Q: The target is Bacillus subtilis lipoprotein YybP: CGMLDQVNDGLNYTSEAAGYVEKVKTFAEEAPELAEKAVNDTEAKEKLEAQLESIQKAAADFNELTPPDAAAEIHRTIQEHNETLQKSAEDVLKQAEEGKVSLKELEQSDLVQNAKQITDVMGQIEKLGE

The starting antibody Fv, numbered sequentially along each chain, is: VH: EVQLVQSGAEVKKPGASVKVSCKASGYSFTNYILHWVRQAPGQGLEWIGGINPGNGKTYYRRKFQGRVTMTADTSTSTVYMELSSLRSEDTAVYYCARDPRSFSSSDENQDYWGQGTLVTVSS VL: DVQVTQSPSSLSASVGDRVTITCRSSQSIRSSGGYYVVSWYLHKPGKAPQLLIYDRFTRASGVPDRFSGSGSGTDFTLTISSLQPEDFATYYCLQDYRHLYTFGQGTKVEIK

Backbone model:
């Protein structure tokens, strides 16, 4: 085990986390408009459902990463936010399957706010690749 | 370019084990889960399991739990699948395949498959 | 483990026909923290499978516009809007639940 292994692990983690940041950011930007359209548009409803499923998978994949020691505390914080995000997404998906998807349901879930919190915390991980 | 190159064909007797390798190149080995899928003669595709090479975590179909072991060697970018207690119905072409979804935003989302490894189990 | 059933098991069609293949999961209730992602593959004898659709309806690189995915809940659909000679193959749906993957049994599309 050498110094190069620890540096490479940190760079790999930062690169892998960047992909997650992009998915979360895209979700937070697009989901409210889709939820608004989904009331009267089956295609928009299906797109919203797909985004919710994608963000659940992305969060689960991120939780599977092994952070370097320097990022361990930040990683645990993000995992806690990811658990909330995944639960909120599950709740919205259950309501959508019952025909109850709306912008109000999305807002009541705090899903978009949780996603934004994740992107704010993730900014600290980018500094680890410096 | 992305390549997945598998070890050669195997002929085994019932009760034996087989270990198939899959060497990956052309991409970041730890950014993707690598899957094993088989197709027996006249049958459809059957997922066996997958491995996250970055942390070594494995995911196995219940049917194969207890008979399959998957490992990854990051120094050679190679995954291995070992299937034990072989039976004639394990005769199949075994494929390794890269999960099309990447953890990193810079990688393209596309699948790649190995060339397949024929494993024949006969007495 | 999730079980996945495709319908039909086989079909005969002519070039230019619209073809619809459905994929149904045995589980209709989501679990806490779970996700449910559907992909579609094309498979021809002697060749490796080829990804067509992932994440329900996103076409993989190089896949023509005639292929589309749709659906929600436990029921998902692959549609080929105008069948071409190269599309005669076996199609599989794949469902991903917490990195546990399940292929449907396949749908063979044959020339009429």
């Amino acid at each position: 085990c050498g110094m190069l292994d620890q540096v490479n692990d940190g760079l790999n983690y930062t690169s892998e986390a960047a992909g997650y940041v992009e998915k979360v950011k895209t979700f937070a930007e697009e989901a409210p408009e889709l939820a608004e359209k989904a009331v009267n548009d089956t295609e928009a409803k299906e797109k919203l459902e797909a985004q919710l499923e994608s963000i659940q998978k992305a969060a689960a994949d991120f939780n599977e990463l092994t952070p370097p020691d320097a990022a361990a505390e930040i990683h645990r914080t993000i995992q806690e936010h990811n658990e909330t995000l995944q639960k909120s997404a599950e709740d919205v998906l259950k309501q959508a399957e019952e025909g109850k998807v709306s912008l109000k349901e999305l807002e009541q879930s705090d899903l978009v706010q949780n996603a934004k919190q994740i992107t704010d915390v993730m900014g600290q991980i980018e500094k680890l690749g410096e | 370019e992305v390549q997945l190159v598998q070890s050669g064909a195997e002929v085994k007797k019932p009760g034996a084990s087989v270990k198939v390798s899959c060497k990956a190149s052309g991409y970041s080995f730890t950014n993707y889960i690598l899957h094993w899928v088989r197709q027996a003669p006249g049958q459809g595709l059957e997922w066996i399991g997958g491995i996250n090479p970055g942390n070594g975590k494995t995911y196995y179909r219940r049917k194969f739990q207890g008979r399959v072991t998957m490992t990854a060697d990051t120094s050679t970018s190679t995954v291995y699948m070992e299937l034990s207690s072989l039976r004639s119905e394990d005769t199949a072409v075994y494929y390794c395949a890269r999960d099309p979804r990447s953890f990193s935003s810079s990688d393209e989302n596309q699948d790649y498959w190995g060339q397949g490894t024929l494993v024949t189990v006969s007495s | 483990d999730v079980q996945v059933t495709q319908s039909p098991s086989s079909l005969s069609a002519s070039v230019g026909d619209r073809v619809t293949i459905t994929c149904r999961s045995s589980q209709s209730i989501r679990s806490s923290g779970g996700y449910y992602v559907v992909s579609w593959y094309l498979h021809k004898p002697g060749k490796a499978p080829q990804l067509l659709i992932y994440d329900r309806f996103t076409r993989a690189s190089g896949v023509p516009d005639r292929f589309s995915g749709s659906g929600s809940g436990t029921d998902f659909t692959l549609t080929i809007s105008s069948l071409q000679p190269e599309d005669f193959a076996t199609y599989y749906c794949l469902q991903d639940y917490r990195h546990l993957y399940t292929f449907g049994q396949g749908t063979k599309v044959e020339i009429k």

A: Every structure and binding outcome here is a computed prediction, not a measurement.

Q: With antibody chains marked H: and L: and target residues unprefixed, L:Gly34's backbone hydrogen-bonds to Gln56, and L:Phe57 rests against Lys47 and Ala50. Is L:Gly34Ser/L:Phe57Gln likely to improve, impair or maintain binding?

A: It likely impairs binding greatly, so the start remains the reference. No reliable pose emerges to show which substitution is responsible.

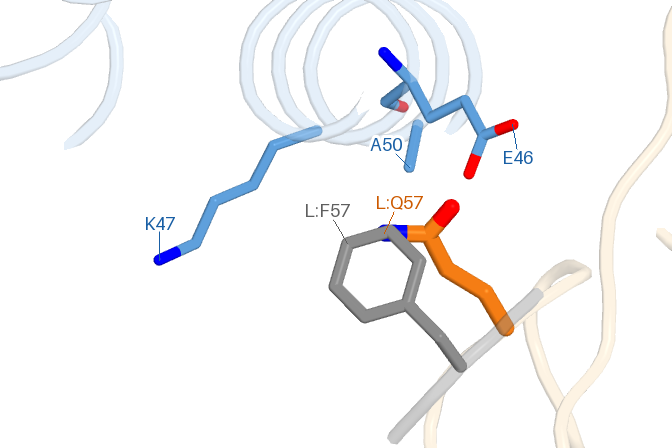
L:Phe57Gln with Glu46, Lys47 and Ala50 (old side chain gray, new orange, target blue). Here and below, any dashes link polar atoms that lie close in one sampled model; the text goes by what most predictions agree on, which may be fewer bonds.

Q: L:Arg30 forms salt bridges with Glu53 and Glu97, and L:Arg56 with Glu49 and Glu53. Does L:Arg30Tyr/L:Arg56Met improve binding, or is it a liability?

A: It's a major predicted liability, leaving no trustworthy pose. Removing both positive charges facing this acidic patch may cost too much.

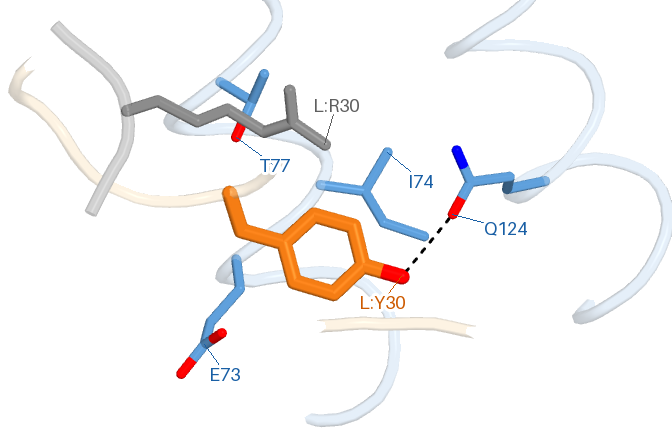
L:Arg30Tyr, old binder overlaid on the new pose, with Glu73, Ile74 and Thr77.

Q: H:Tyr59 hydrogen-bonds to Glu64, H:Phe103 contacts Glu16 and Asp61, and H:Ser104 grazes Glu16. How does H:Tyr59Arg/H:Phe103Tyr/H:Ser104Lys fare against the reference?

A: Far worse, by prediction. Its placement is uncertain, so contacts cannot explain why.

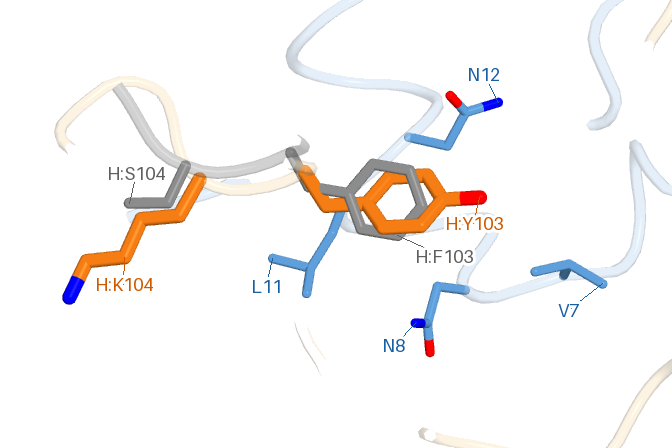
H:Phe103Tyr/H:Ser104Lys, old binder overlaid on the new pose, with Asn8, Leu11 and Asn12.

Q: H:Ser28 has no stable contact, H:Asn55 hydrogen-bonds to Glu64's backbone, and L:Tyr36 brushes Glu53. Tighter or looser after H:Ser28Thr/H:Asn55Lys/L:Tyr36Val?

A: Much tighter, as modelled, and this becomes the reference. The pose shifts: H:Thr28 hydrogen-bonds to Asn12, H:Lys55 lies against Glu64, and H:Asn52 bonds to Glu64's backbone and side chain. H:Arg101 also leaves Lys57, plausibly easing repulsion. No single substitution can be credited.

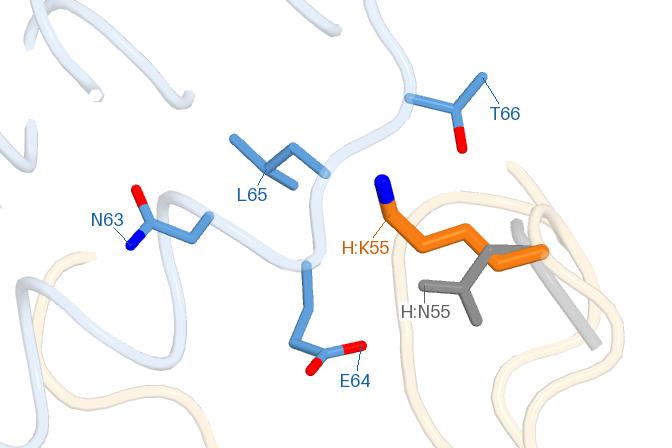
H:Asn55Lys, old binder overlaid on the new pose, with Asn63, Glu64 and Leu65.

Q: H:Pro100 grazes Lys57, and H:Ser102 grazes Lys23. Should H:Pro100Phe/H:Ser102Val improve, impair or maintain binding?

A: It likely improves binding and is carried forward. H:Val102 settles against Lys23, H:Phe100 only skims the target, and H:Asn31 gains a hydrogen bond to Asn12. Valine may suit the lysine's hydrocarbon stem.

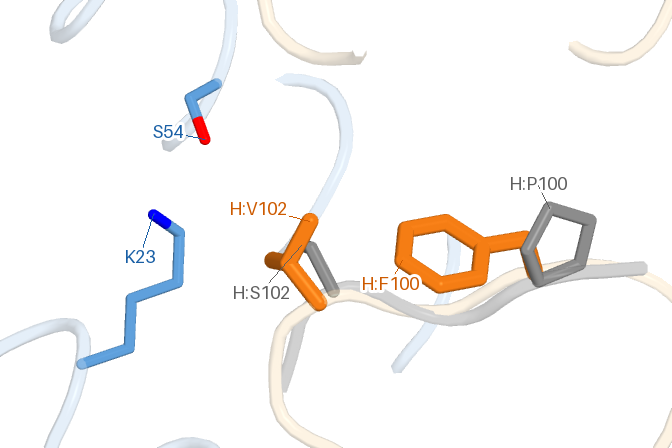
H:Pro100Phe/H:Ser102Val with Lys23 and Ser54.

Q: H:Asp99 sits near Asp61, L:Ser31 lacks lasting contacts, and L:Val37 touches Glu53 and Lys57. Is H:Asp99Phe/L:Ser31Asp/L:Val37Ser an improvement or a liability?

A: A predicted improvement, and the new reference. The new residues hardly reach the target, though H:Val102 now meets Ala58. Removing a negative charge beside Asp61 may help.

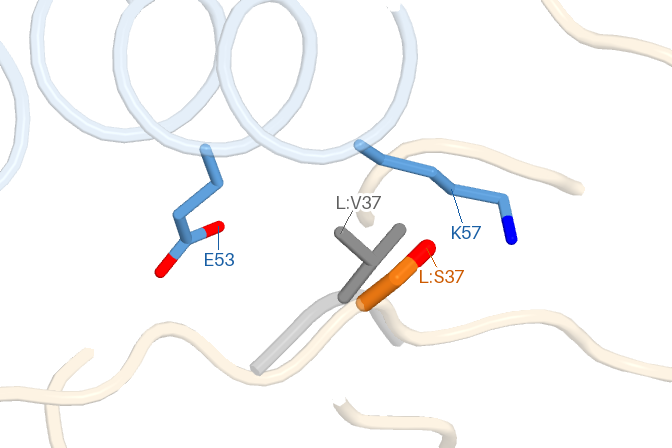
L:Val37Ser with Glu53 and Lys57.

Q: H:Ile33 and H:Lys55 lean on Glu64, while H:Phe103 nestles among Glu16, Gly19, Tyr20, Lys23, Ala58, Asp61 and Phe62. How does H:Ile33His/H:Lys55His/H:Phe103Met fare?

A: Far worse in the prediction, with no dependable pose. Flexible methionine may fill the ring's niche poorly, but either histidine could also be responsible.

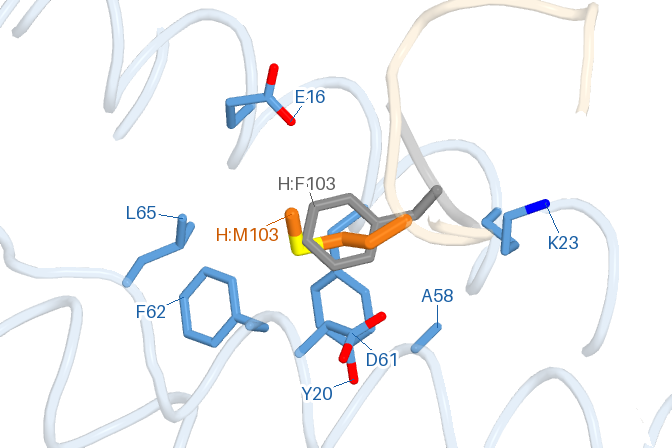
H:Phe103Met with Tyr20, Ala58 and Phe62.

Q: H:Asn31 hydrogen-bonds to Asn12 and Thr66's backbone, H:Val102 contacts Lys23, Lys57 and Ala58, and L:Ser32 brushes Glu90. Tighter or looser after H:Asn31Glu/H:Val102Leu/L:Ser32Asn?

A: Neither, really, as computed, so the reference stays. H:Glu31 keeps the Thr66 bond and H:Leu102 still meets both lysines, perhaps preserving enough of the fit.

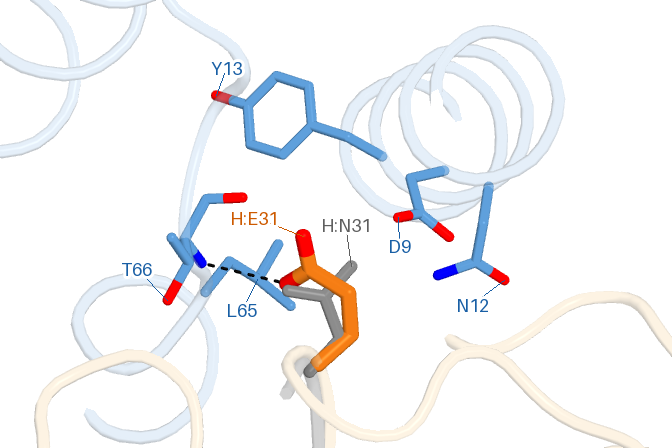
H:Asn31Glu with Asn12, Leu65 and Thr66.

Q: H:Phe100 has no persistent contact, H:Arg101 forms a salt bridge with Glu16, and L:Ser32 grazes Glu90. What is your estimate for H:Phe100Leu/H:Arg101Gly/L:Ser32Arg?

A: It likely impairs binding severely. H:Gly101 only skims Asp61, and H:Asn31 loses its hydrogen bonds. The missing salt bridge and a floppier loop are plausible causes.

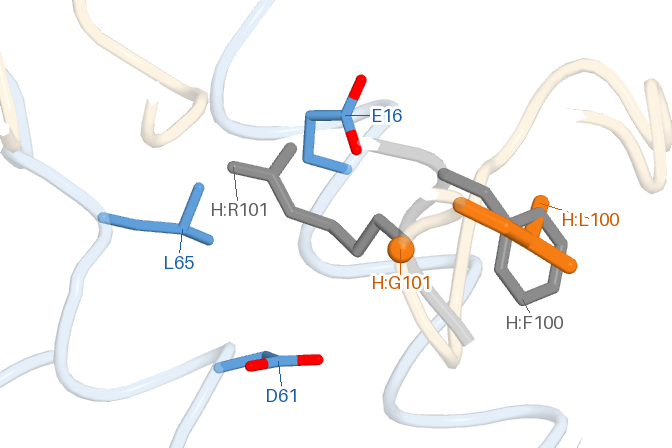
H:Phe100Leu/H:Arg101Gly with Glu16, Asp61 and Leu65.

Q: H:Asn31 bonds to Asn12 and Thr66, L:Arg56 pairs with Glu49 and Glu53, and L:Phe57 touches Glu46 and Ala50. Does H:Asn31Ile/L:Arg56His/L:Phe57Gln help, or is it a liability?

A: Neither; it's predicted to be about neutral and is not kept. H:Ile31 meets Glu16, L:His56 contacts Ala50 and Glu53, and L:Gln57 retains Ala50. A hydrogen bond gained between H:Thr28 and Asn12 may help offset the lost salt bridges.

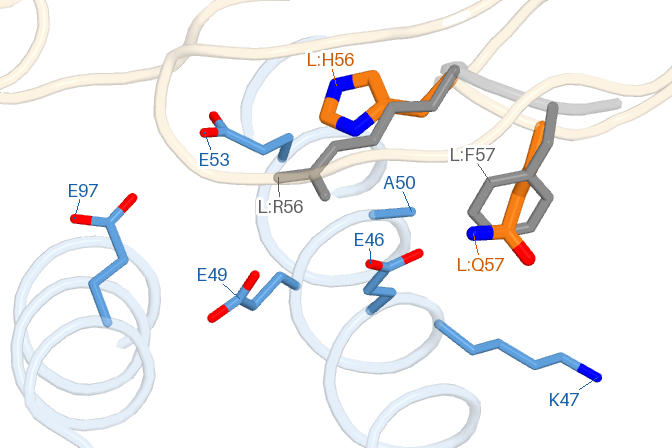
L:Arg56His/L:Phe57Gln with Glu46, Glu49, Ala50 and Glu53.

Q: H:Arg101 pairs with Glu16, and L:Val36 just reaches Glu53. How does the H:Arg101Leu/L:Val36Tyr variant compare with the reference?

A: It is expected to fare worse. H:Leu101 rests on Asp61 without the salt bridge, while L:Tyr36 stays peripheral. Both variants lacking this arginine decline, suggesting its charge matters, though neither isolates it.

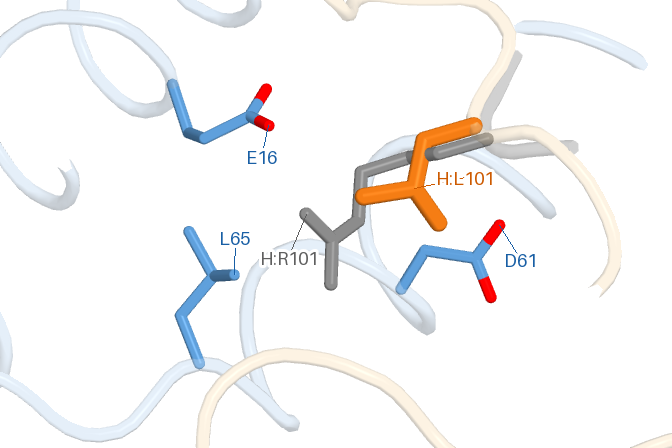
H:Arg101Leu with Glu16, Asp61 and Leu65.

Q: H:Asn31 bonds to Asn12 and Thr66, while L:Ser32 and L:Gly33 skim Glu90. Tighter or looser after H:Asn31Ile/L:Ser32His/L:Gly33Arg?

A: Neither, by prediction, and the reference stands. H:Ile31 lies against Asn12, L:His32 makes no stable contact, and L:Arg33 merely brushes Glu90. H:Asn31's hydrogen bonds seem replaceable.

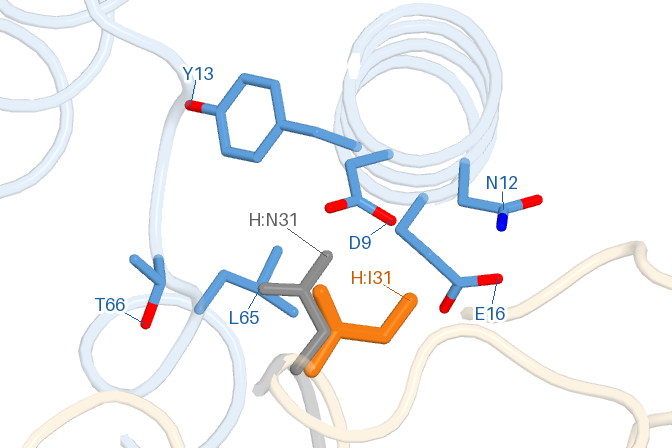
H:Asn31Ile with Asn12, Glu16 and Thr66.

Q: H:Asn52 hydrogen-bonds to Glu64, L:Arg56 pairs with Glu49 and Glu53, and L:Tyr101 hydrogen-bonds to Lys57. Would H:Asn52His/L:Arg56Ile/L:Tyr101Asp improve, impair or maintain binding?

A: It likely impairs binding sharply. H:His52 bonds to Glu64's backbone but not its side chain, L:Ile56 keeps only Ala50, and L:Asp101 disengages. H:Tyr59 also loses its Glu64 bond. Since an earlier variant tolerates losing L:Arg56, the changes at Glu64 and Lys57 may matter more.

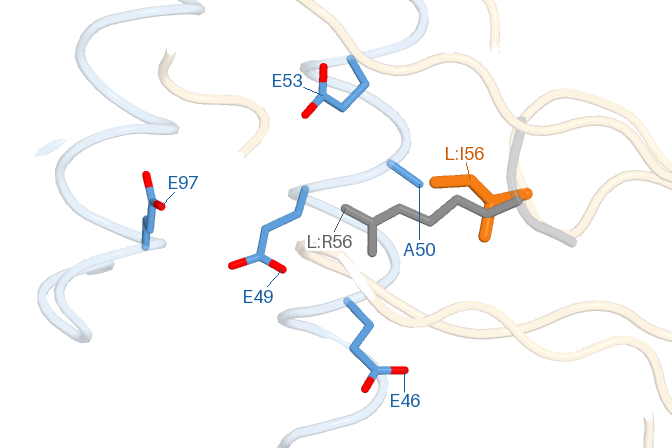
L:Arg56Ile with Glu49, Ala50 and Glu53.

Q: H:Thr28 sits against Asp9 and Asn12, H:Thr30 grazes Thr66, and L:Arg98 grazes Gln86. Is H:Thr28His/H:Thr30Lys/L:Arg98Gln an improvement or a liability?

A: A large predicted liability. H:His28 hydrogen-bonds to Asn12 and H:Lys30 gains a salt bridge with Asp9, but H:Asn31 loses its bonds and H:Ile33 leaves Glu64. The bulkier residues may displace their loop.

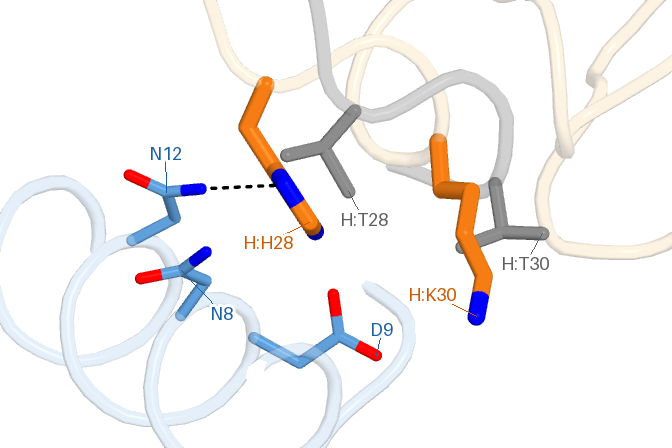
H:Thr28His/H:Thr30Lys with Asn8, Asp9 and Asn12.

Q: Which design is best overall?

A: The one carrying H:Ser28Thr/H:Asn55Lys/H:Asp99Phe/H:Pro100Phe/H:Ser102Val and L:Ser31Asp/L:Tyr36Val/L:Val37Ser. It has a confidently modelled interface and far better predicted binding than the start.

Its sequence is: VH: EVQLVQSGAEVKKPGASVKVSCKASGYTFTNYILHWVRQAPGQGLEWIGGINPGKGKTYYRRKFQGRVTMTADTSTSTVYMELSSLRSEDTAVYYCARFFRVFSSSDENQDYWGQGTLVTVSS VL: DVQVTQSPSSLSASVGDRVTITCRSSQSIRDSGGYVSVSWYLHKPGKAPQLLIYDRFTRASGVPDRFSGSGSGTDFTLTISSLQPEDFATYYCLQDYRHLYTFGQGTKVEIK

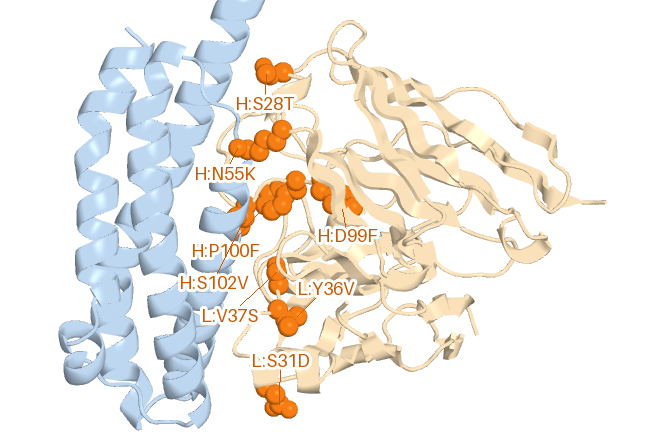
The final complex, target pale blue and binder pale orange, with substituted side chains as orange spheres.

Q: What does this target want from a binder?

A: The predictions favor an aromatic H:Phe103 beside Tyr20 and Phe62, an aliphatic residue such as H:Val102 against Lys23, and a positive H:Arg101 for Glu16. They also favor hydrogen-bond donors for Glu64, namely H:Asn52 and H:Tyr59, and acidic or hydroxyl partners for Lys57, namely L:Asp96 and L:Tyr101. H:Asn31 and L:Ser32 appear more tolerant of change.

Because the substitutions come in groups, these preferences are inferences. The predictions argue against placing like charges near Asp61 or Lys57, enlarging H:Thr28 and H:Thr30 together, or removing both L:Arg30 and L:Arg56 opposite the acidic patch.